Side-chain requirements of a minibinder for the antitoxin HicB

The binding site on the antitoxin HicB from Acidipropionibacterium poses a mixed chemical problem. A partner must cover the nonpolar side chains of Leu52, Ala55 and Trp56 on a helix, lie against neighbouring strands rich in small residues, and accommodate the negative charges of Asp11, Asp13, Asp51 and Asp58. All structures and outcomes here were computed, not measured, with each effect judged from the predicted interface.

The target sequence was: MTVHQARTWVDTDGVWTIEVPSLTSPAPDGTSVPATGAATSWSGVESSARDLIAAWIDAEPGDVQVEVHVVVPDIVIELWHEGHDLEEQARRDLDRAARIRRHAASLARDAGYPSGATALALGISQQRVAQLAPGRRGRSGAGG

The starting minibinder, of 76 residues, was: SEEDMLALVAEYDAKLAAAKKGNIPAVQPVFLEPTKKALKLYNEAKAAGEDLSLYEYELDSFEKKQLQAIRDIKRR

Predicted structure:
């Protein structure tokens, strides 16, 4: 069972061009011309590609398997990847910041600052200190 | 207009018939330009609130005629 590869893109007139590179015919100048079709909407692309292939190989559409690949201008792909890379960097920076803040709270608790003093020094609630340094029991200043 | 659409159909039929007579396996390129023009006429008619039945019928007919031409050439 052959799965045919179809390429498609939309022109300014709203027509989706469909190209099946594996199905070719000779042009008068000797070059190979790939099978080319069209659809009037995105939703029609797969069925039009299937019908084109079926006609080309003289088969029933139900016997044809097709995988559609959408072609976009390179700048679209480039911008998408740039945005993705920026998002990944931001996520890594946020994770690092969280780890550094947990470490800071833990260091204060380990140095003997009670949760109240740690919270005041860091400008956060005592509840937040407990979240950042769970299970920590600093040297209590309440020994008095 | 419907008149413009029917003129386009006549142009398409002539081009397709010529491609079939020449036994050109790649009749698909002959199909693309008229389809672009037909879709433009369809969209203009839709924006004008016209009855779209002729345009829808002829657009579907363009594809069916092309697919049949391909099969006819391949079966020779």
């Amino acid at each position: 069972m052959t799965v045919h590869q179809a390429r498609t893109w939309v022109d300014t007139d709203g027509v989706w061009t469909i190209e099946v590179p594996s199905l070719t015919s000779p042009a008068p100048d000797g070059t190979s011309v790939p099978a080319t079709g069209a659809a009037t909407s995105w939703s029609g692309v797969e069925s039009s590609a299937r019908d084109l292939i079926a006609a080309w190989i003289d088969a029933e559409p139900g016997d044809v398997q097709v995988e559609v690949h959408v072609v976009v201008p390179d700048i679209v792909i480039e911008l998408w990847h740039e945005g993705h890379d920026l998002e990944e960097q931001a996520r890594r920076d946020l994770d690092r910041a969280a780890r550094i803040r947990r470490h800071a709270a833990s260091l204060a608790r380990d140095a003997g600052y009670p949760s109240g003093a740690t919270a005041l020094a860091l400008g956060i609630s005592q509840q937040r200190v407990a979240q950042l340094a769970p299970g920590r029991r600093g040297r209590s200043g309440a020994g008095g | 207009s419907e008149e413009d659409m029917l003129a386009l159909v006549a142009e398409y039929d002539a081009k397709l018939a010529a491609a079939k007579k020449g036994n050109i396996p790649a009749v698909q390129p002959v199909f693309l330009e008229p389809t672009k023009k037909a879709l433009k006429l369809y969209n203009e008619a839709k924006a004008a609130g016209e009855d779209l039945s002729l345009y829808e019928y002829e657009l579907d007919s363009f594809e069916k005629k092309q697919l049949q031409a391909i099969r006819d050439i391949k079966r020779r």

Its second helix lay mainly along the target's strands, and its third against the target's helix. Each candidate was made from the best design so far and compared with it.

The first candidate, p.Thr35Ser in the second helix, ranked about level with the start and was not kept. Threonine had only grazed the target's Val15 and Ala38, and serine still grazed Val15. The missing methyl group apparently contributed little at so marginal a contact.

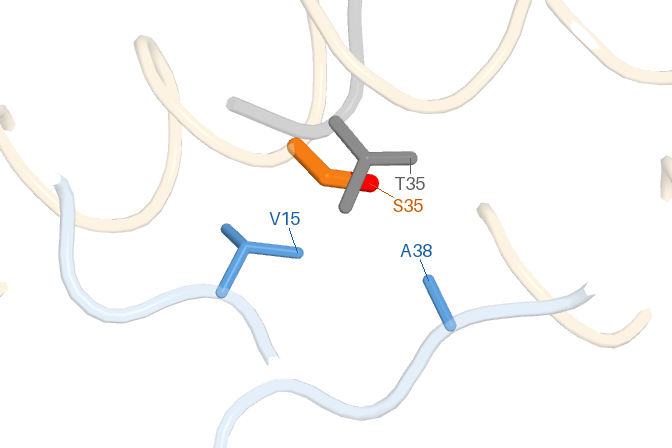
The p.Thr35Ser site near the target's Val15 and Ala38, with the old side chain in gray, the new one in orange and target residues in blue. Throughout, dashed lines are the polar contacts of just the one model drawn; only those that persist from model to model count as bonds in the text.

In the third helix, p.Leu59Lys was predicted to bind far worse. Leucine had made only slight contact with the target's Thr40, yet the lysine variant could not be placed reliably on the target. That contact hardly explains the loss; a charge may have disturbed the binder's own nonpolar packing.

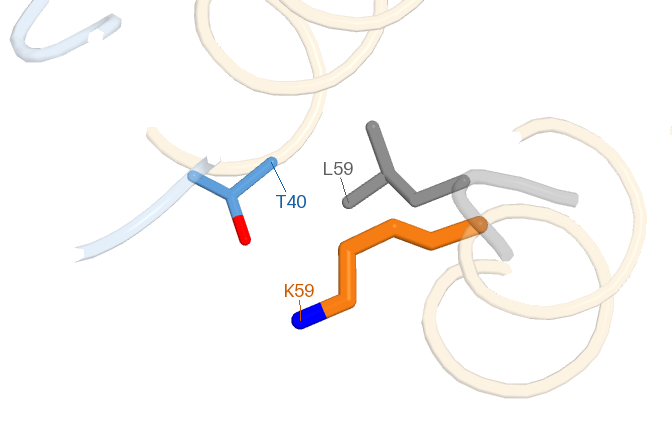
The p.Leu59Lys variant laid onto the earlier design's pose, near the target's Thr40.

The pair p.Ala38Gln and p.Gln66Phe, in the second and third helices respectively, underperformed severely in silico. The binder's Ala38 had no consistent target contact, and its Gln66 only brushed the target's Thr36. With both enlarged, no dependable binding arrangement emerged, and this candidate could not show which mutation was responsible.

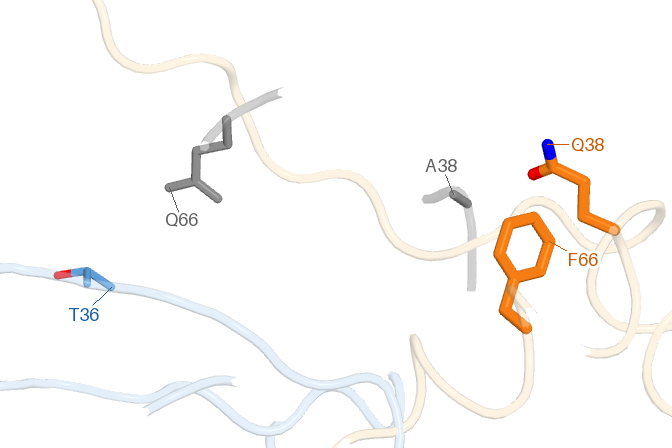
The p.Ala38Gln and p.Gln66Phe variant laid onto the earlier design's pose, with the target's Thr36.

Together, p.Ser1Gly and p.Lys36Arg were predicted to boost binding, and both entered the best design so far. The binder's first residue stayed clear of the target. In the second helix, arginine preserved lysine's salt bridge to the target's Asp11 and its contacts with Asp13 and Val15. Elsewhere, the binder's Pro25 gained the target's Val33, while its Leu39 lost Val15. Arginine's broad, charged guanidinium group may suit this acidic patch, although its effect was not isolated here.

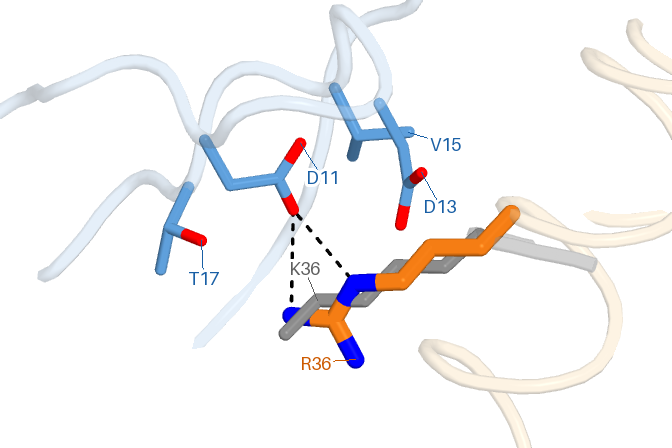
The p.Lys36Arg site with the target's Asp11, Asp13, Val15 and Thr17.

The mutation p.Leu67Ala ranked far worse. From the third helix, leucine had rested against the target's Asp51, Leu52 and Ala55, whereas alanine reached only Asp51. Shortening the side chain probably left a nonpolar patch uncovered, and a new contact between the binder's Leu59 and the target's Thr40 did not compensate.

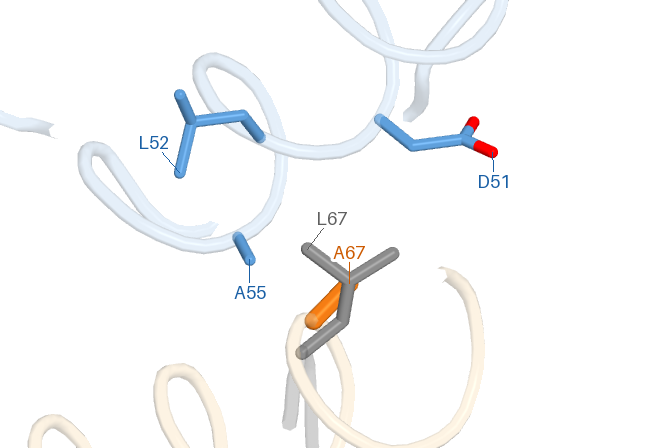
The p.Leu67Ala site with the target's Asp51, Leu52 and Ala55.

One helical turn further along, p.Ile70Met was predicted to be harmless, though without a gain to justify keeping it. Isoleucine had covered the target's Ala55 and Trp56, and methionine covered Leu52 and Trp56. Either hydrophobic shape seemed adequate beside the tryptophan.

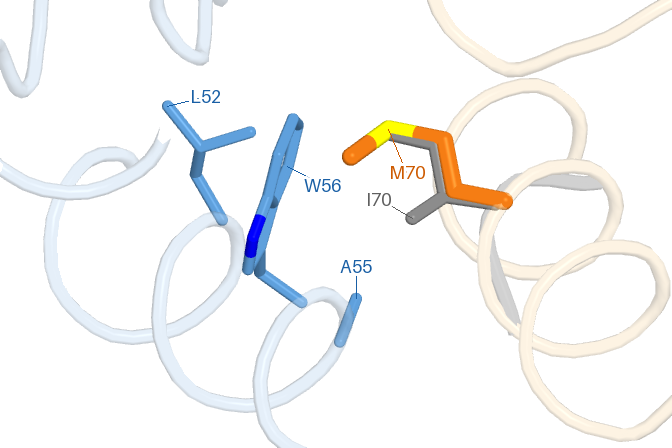
The p.Ile70Met site with the target's Leu52, Ala55 and Trp56.

At the start of the second helix, p.Ile24Ala was predicted to diminish binding. Isoleucine had touched the target's Trp56, while alanine held no lasting contact. The binder's Pro25 also lost the target's Ala27, and its Gln28 lost a hydrogen bond to the backbone of the target's Thr36. In this design, the smaller side chain appeared to loosen the surrounding interface.

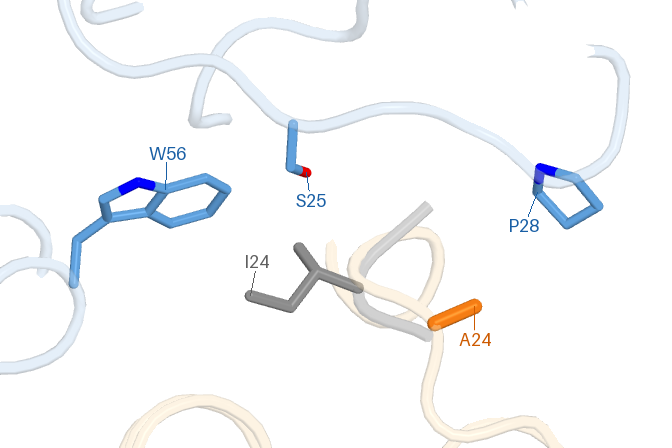
The p.Ile24Ala site with the target's Ser25, Pro28 and Trp56.

The next candidate, p.Pro29Val, outperformed the best design so far in silico and replaced it. Neither residue engaged the target consistently, but the binder's Asn23 gained contact with the target's Pro28, and its Leu39 recovered Val15. Proline lacks the backbone amide hydrogen used in helical hydrogen bonding, so its replacement may have helped indirectly, by letting the second helix settle differently.

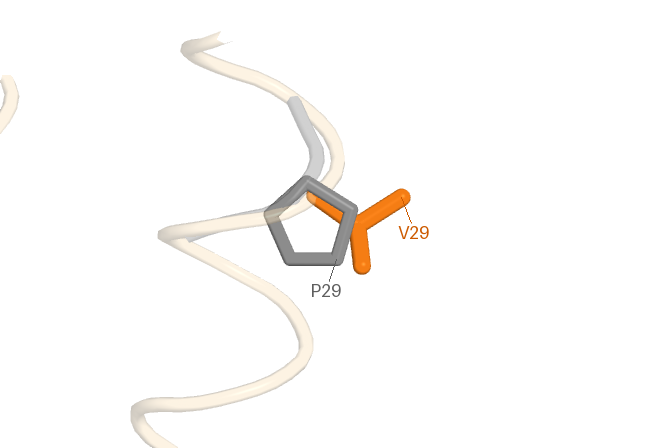
The p.Pro29Val site, with no target residue close enough to be drawn.

Introduced alone, p.Gln66Phe was predicted to bind better and was carried forward. In the best design so far, glutamine had formed a hydrogen bond to the backbone of the target's Thr36. Phenylalanine instead lay against Gly37 and Leu52, spanning the target's strand and helix. Glycine leaves room for a flat ring, and burying this surface plausibly outweighed the lost hydrogen bond and a lost contact between the binder's Pro25 and the target's Ser25. The result cast suspicion on p.Ala38Gln in the earlier pair, although the background had since changed.

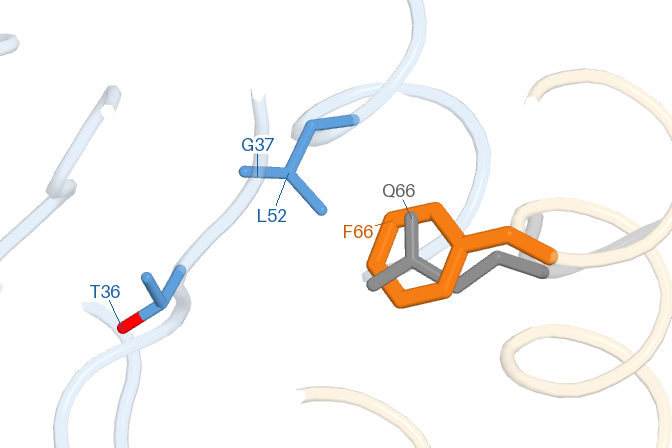
The p.Gln66Phe site with the target's Thr36, Gly37 and Leu52.

With p.Leu67Phe, predicted binding was essentially unchanged, and leucine was retained. The ring met the same target residues, Asp51, Leu52 and Ala55. Taken with the alanine result, this suggested a need for nonpolar bulk that leucine already satisfied.

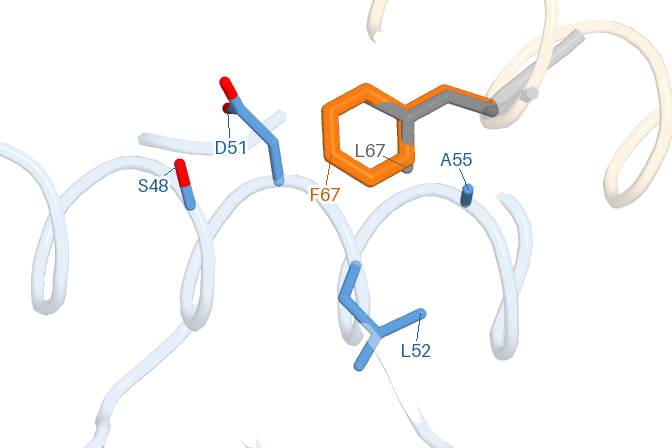
The p.Leu67Phe site with the target's Ser48, Asp51, Leu52 and Ala55.

The combination of p.Phe31Tyr and p.Leu32Phe in the second helix ranked about the same and was set aside. Tyrosine kept phenylalanine's contacts with the target's Gly37 and Ala38. At binder position 32, leucine had skimmed the target's Thr36, Gly37 and Ala38, whereas phenylalanine pressed against them and reached Thr17. The binder's Arg36 also gained a salt bridge to the target's Asp13. A more extensive interface thus brought no evident advantage.

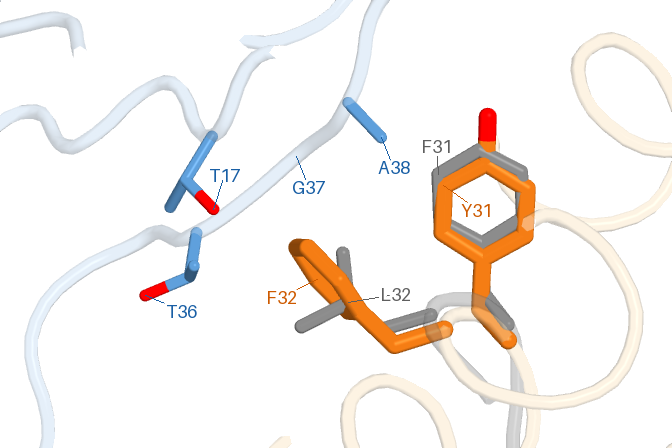
The p.Phe31Tyr and p.Leu32Phe sites with the target's Thr17, Thr36, Gly37 and Ala38.

Further along that helix, p.Leu39Phe was predicted to be neutral and was not adopted. Both side chains sat against the target's Gly14, Val15 and Thr40, so the larger ring apparently found little additional surface to cover.

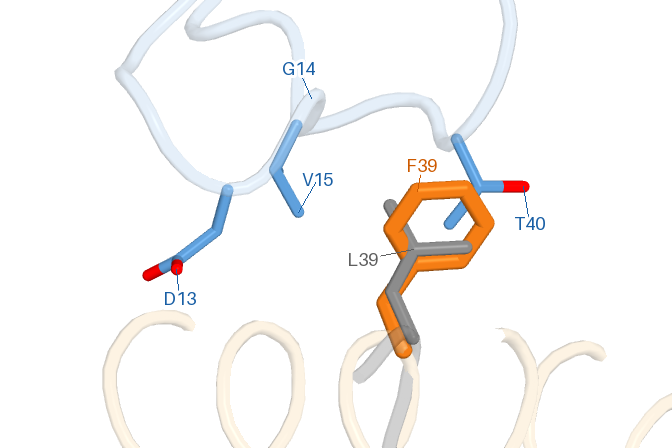
The p.Leu39Phe site with the target's Asp13, Gly14, Val15 and Thr40.

The reversion p.Gly1Ser made no appreciable difference to the ranking, and glycine stayed. Neither residue had a persistent target contact. This pointed to p.Lys36Arg as the likelier source of the earlier joint improvement.

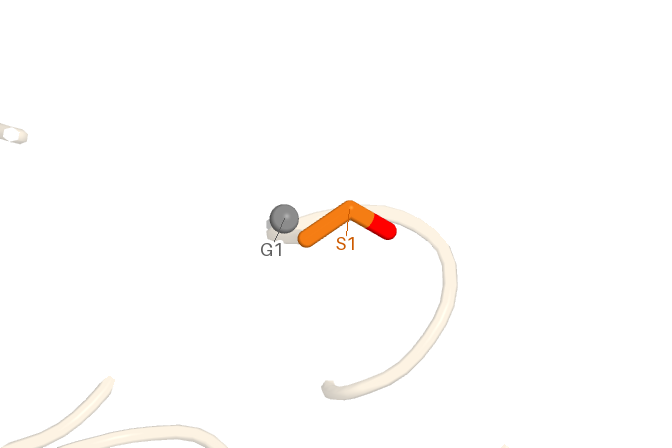
The p.Gly1Ser site, with no target residue near enough to be shown.

In the third helix, p.Arg71Lys performed comparably in silico and was not kept. Arginine had touched the target's Ala55, formed a salt bridge with Asp58 and donated a hydrogen bond to the backbone of Ala59. Lysine retained only the Ala55 contact. These polar interactions seemed dispensable, perhaps because water competes for them and the binder's Arg75 also paired with the target's Asp58.

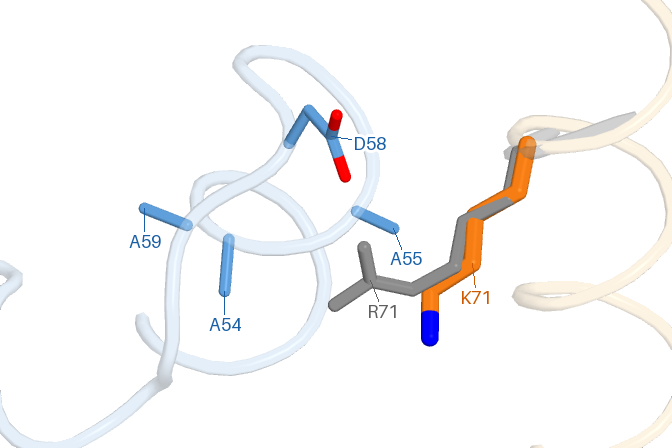
The p.Arg71Lys site with the target's Ala54, Ala55, Asp58 and Ala59.

The mutation p.Ile24Ala, now tested alongside Val29 and Phe66 in the binder, was predicted to be harmless, though isoleucine was retained. This time alanine kept the contact with the target's Trp56, and the binder's Gln28 also reached that ring. The cost of a small side chain here seemed to depend on the rest of the interface.

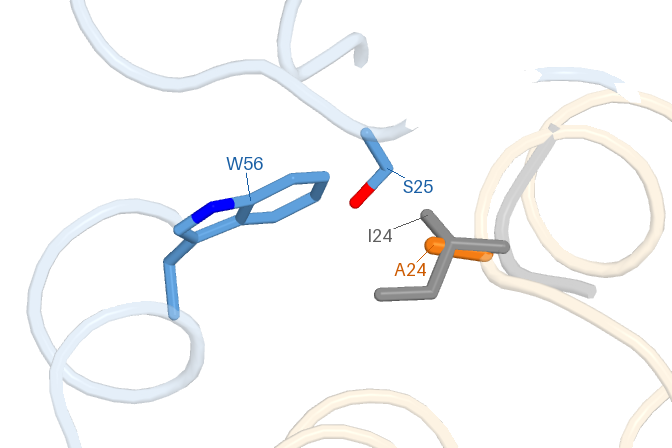
The p.Ile24Ala site with the target's Ser25 and Trp56.

When p.Ile24Val was combined with p.Phe66Asn, the candidate was predicted to bind worse. Valine still touched the target's Trp56, but asparagine gave up the ring's contacts with Gly37 and Leu52, and the binder's Asn23 lost the target's Pro28. Since even alanine had been tolerated at position 24 in this background, losing the ring was the likelier cause, although neither mutation was tested alone.

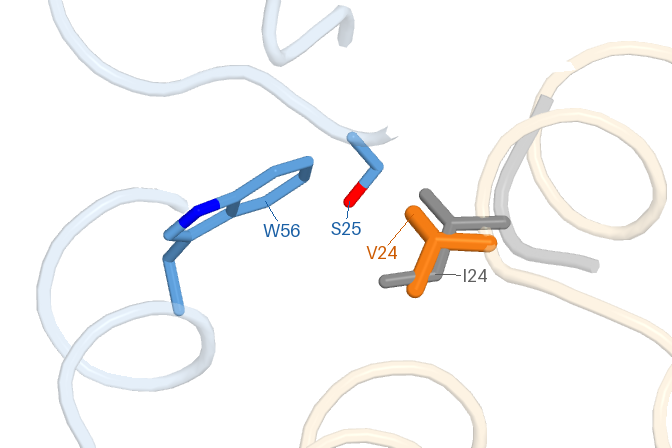
The p.Ile24Val site with the target's Ser25 and Trp56.

The best design overall therefore carried p.Ser1Gly, p.Pro29Val, p.Lys36Arg and p.Gln66Phe. It ranked far better than the start, and its interface was predicted with confidence.

Its sequence was: GEEDMLALVAEYDAKLAAAKKGNIPAVQVVFLEPTRKALKLYNEAKAAGEDLSLYEYELDSFEKKFLQAIRDIKRR

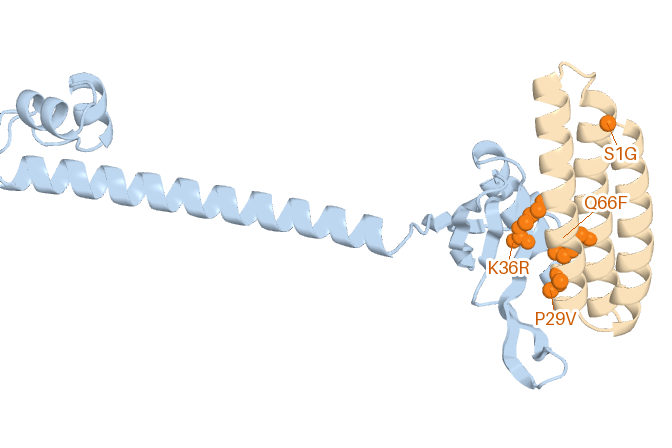
The whole final complex, with the target in pale blue, the binder in pale orange and side chains that differ from the start as orange spheres.

For this target, the predictions favored a nonpolar core supplied by the binder's third helix: an aromatic ring at position 66 against the target's Gly37 and Leu52, leucine or phenylalanine at 67 over Leu52 and Ala55, and isoleucine or methionine at 70 beside Trp56. In the second helix, they favored valine over proline at 29 and, probably, arginine at 36 facing the target's Asp11 and Asp13. The binder's Gln28 provided hydrogen bonds to the target's backbone, and its Arg75 a salt bridge to Asp58, but neither was varied. Isoleucine was the safer choice at binder position 24, while an aromatic residue at 31 and leucine at 39 covered the target's strands.

The predictions argued against alanine at binder position 67, lysine at 59 and, less certainly, a small polar residue at 66 or glutamine at 38. Extra aromatic bulk at 32, 39 or 67 brought no predicted gain, which suggested that a new ring helps mainly where nonpolar target surface remains uncovered.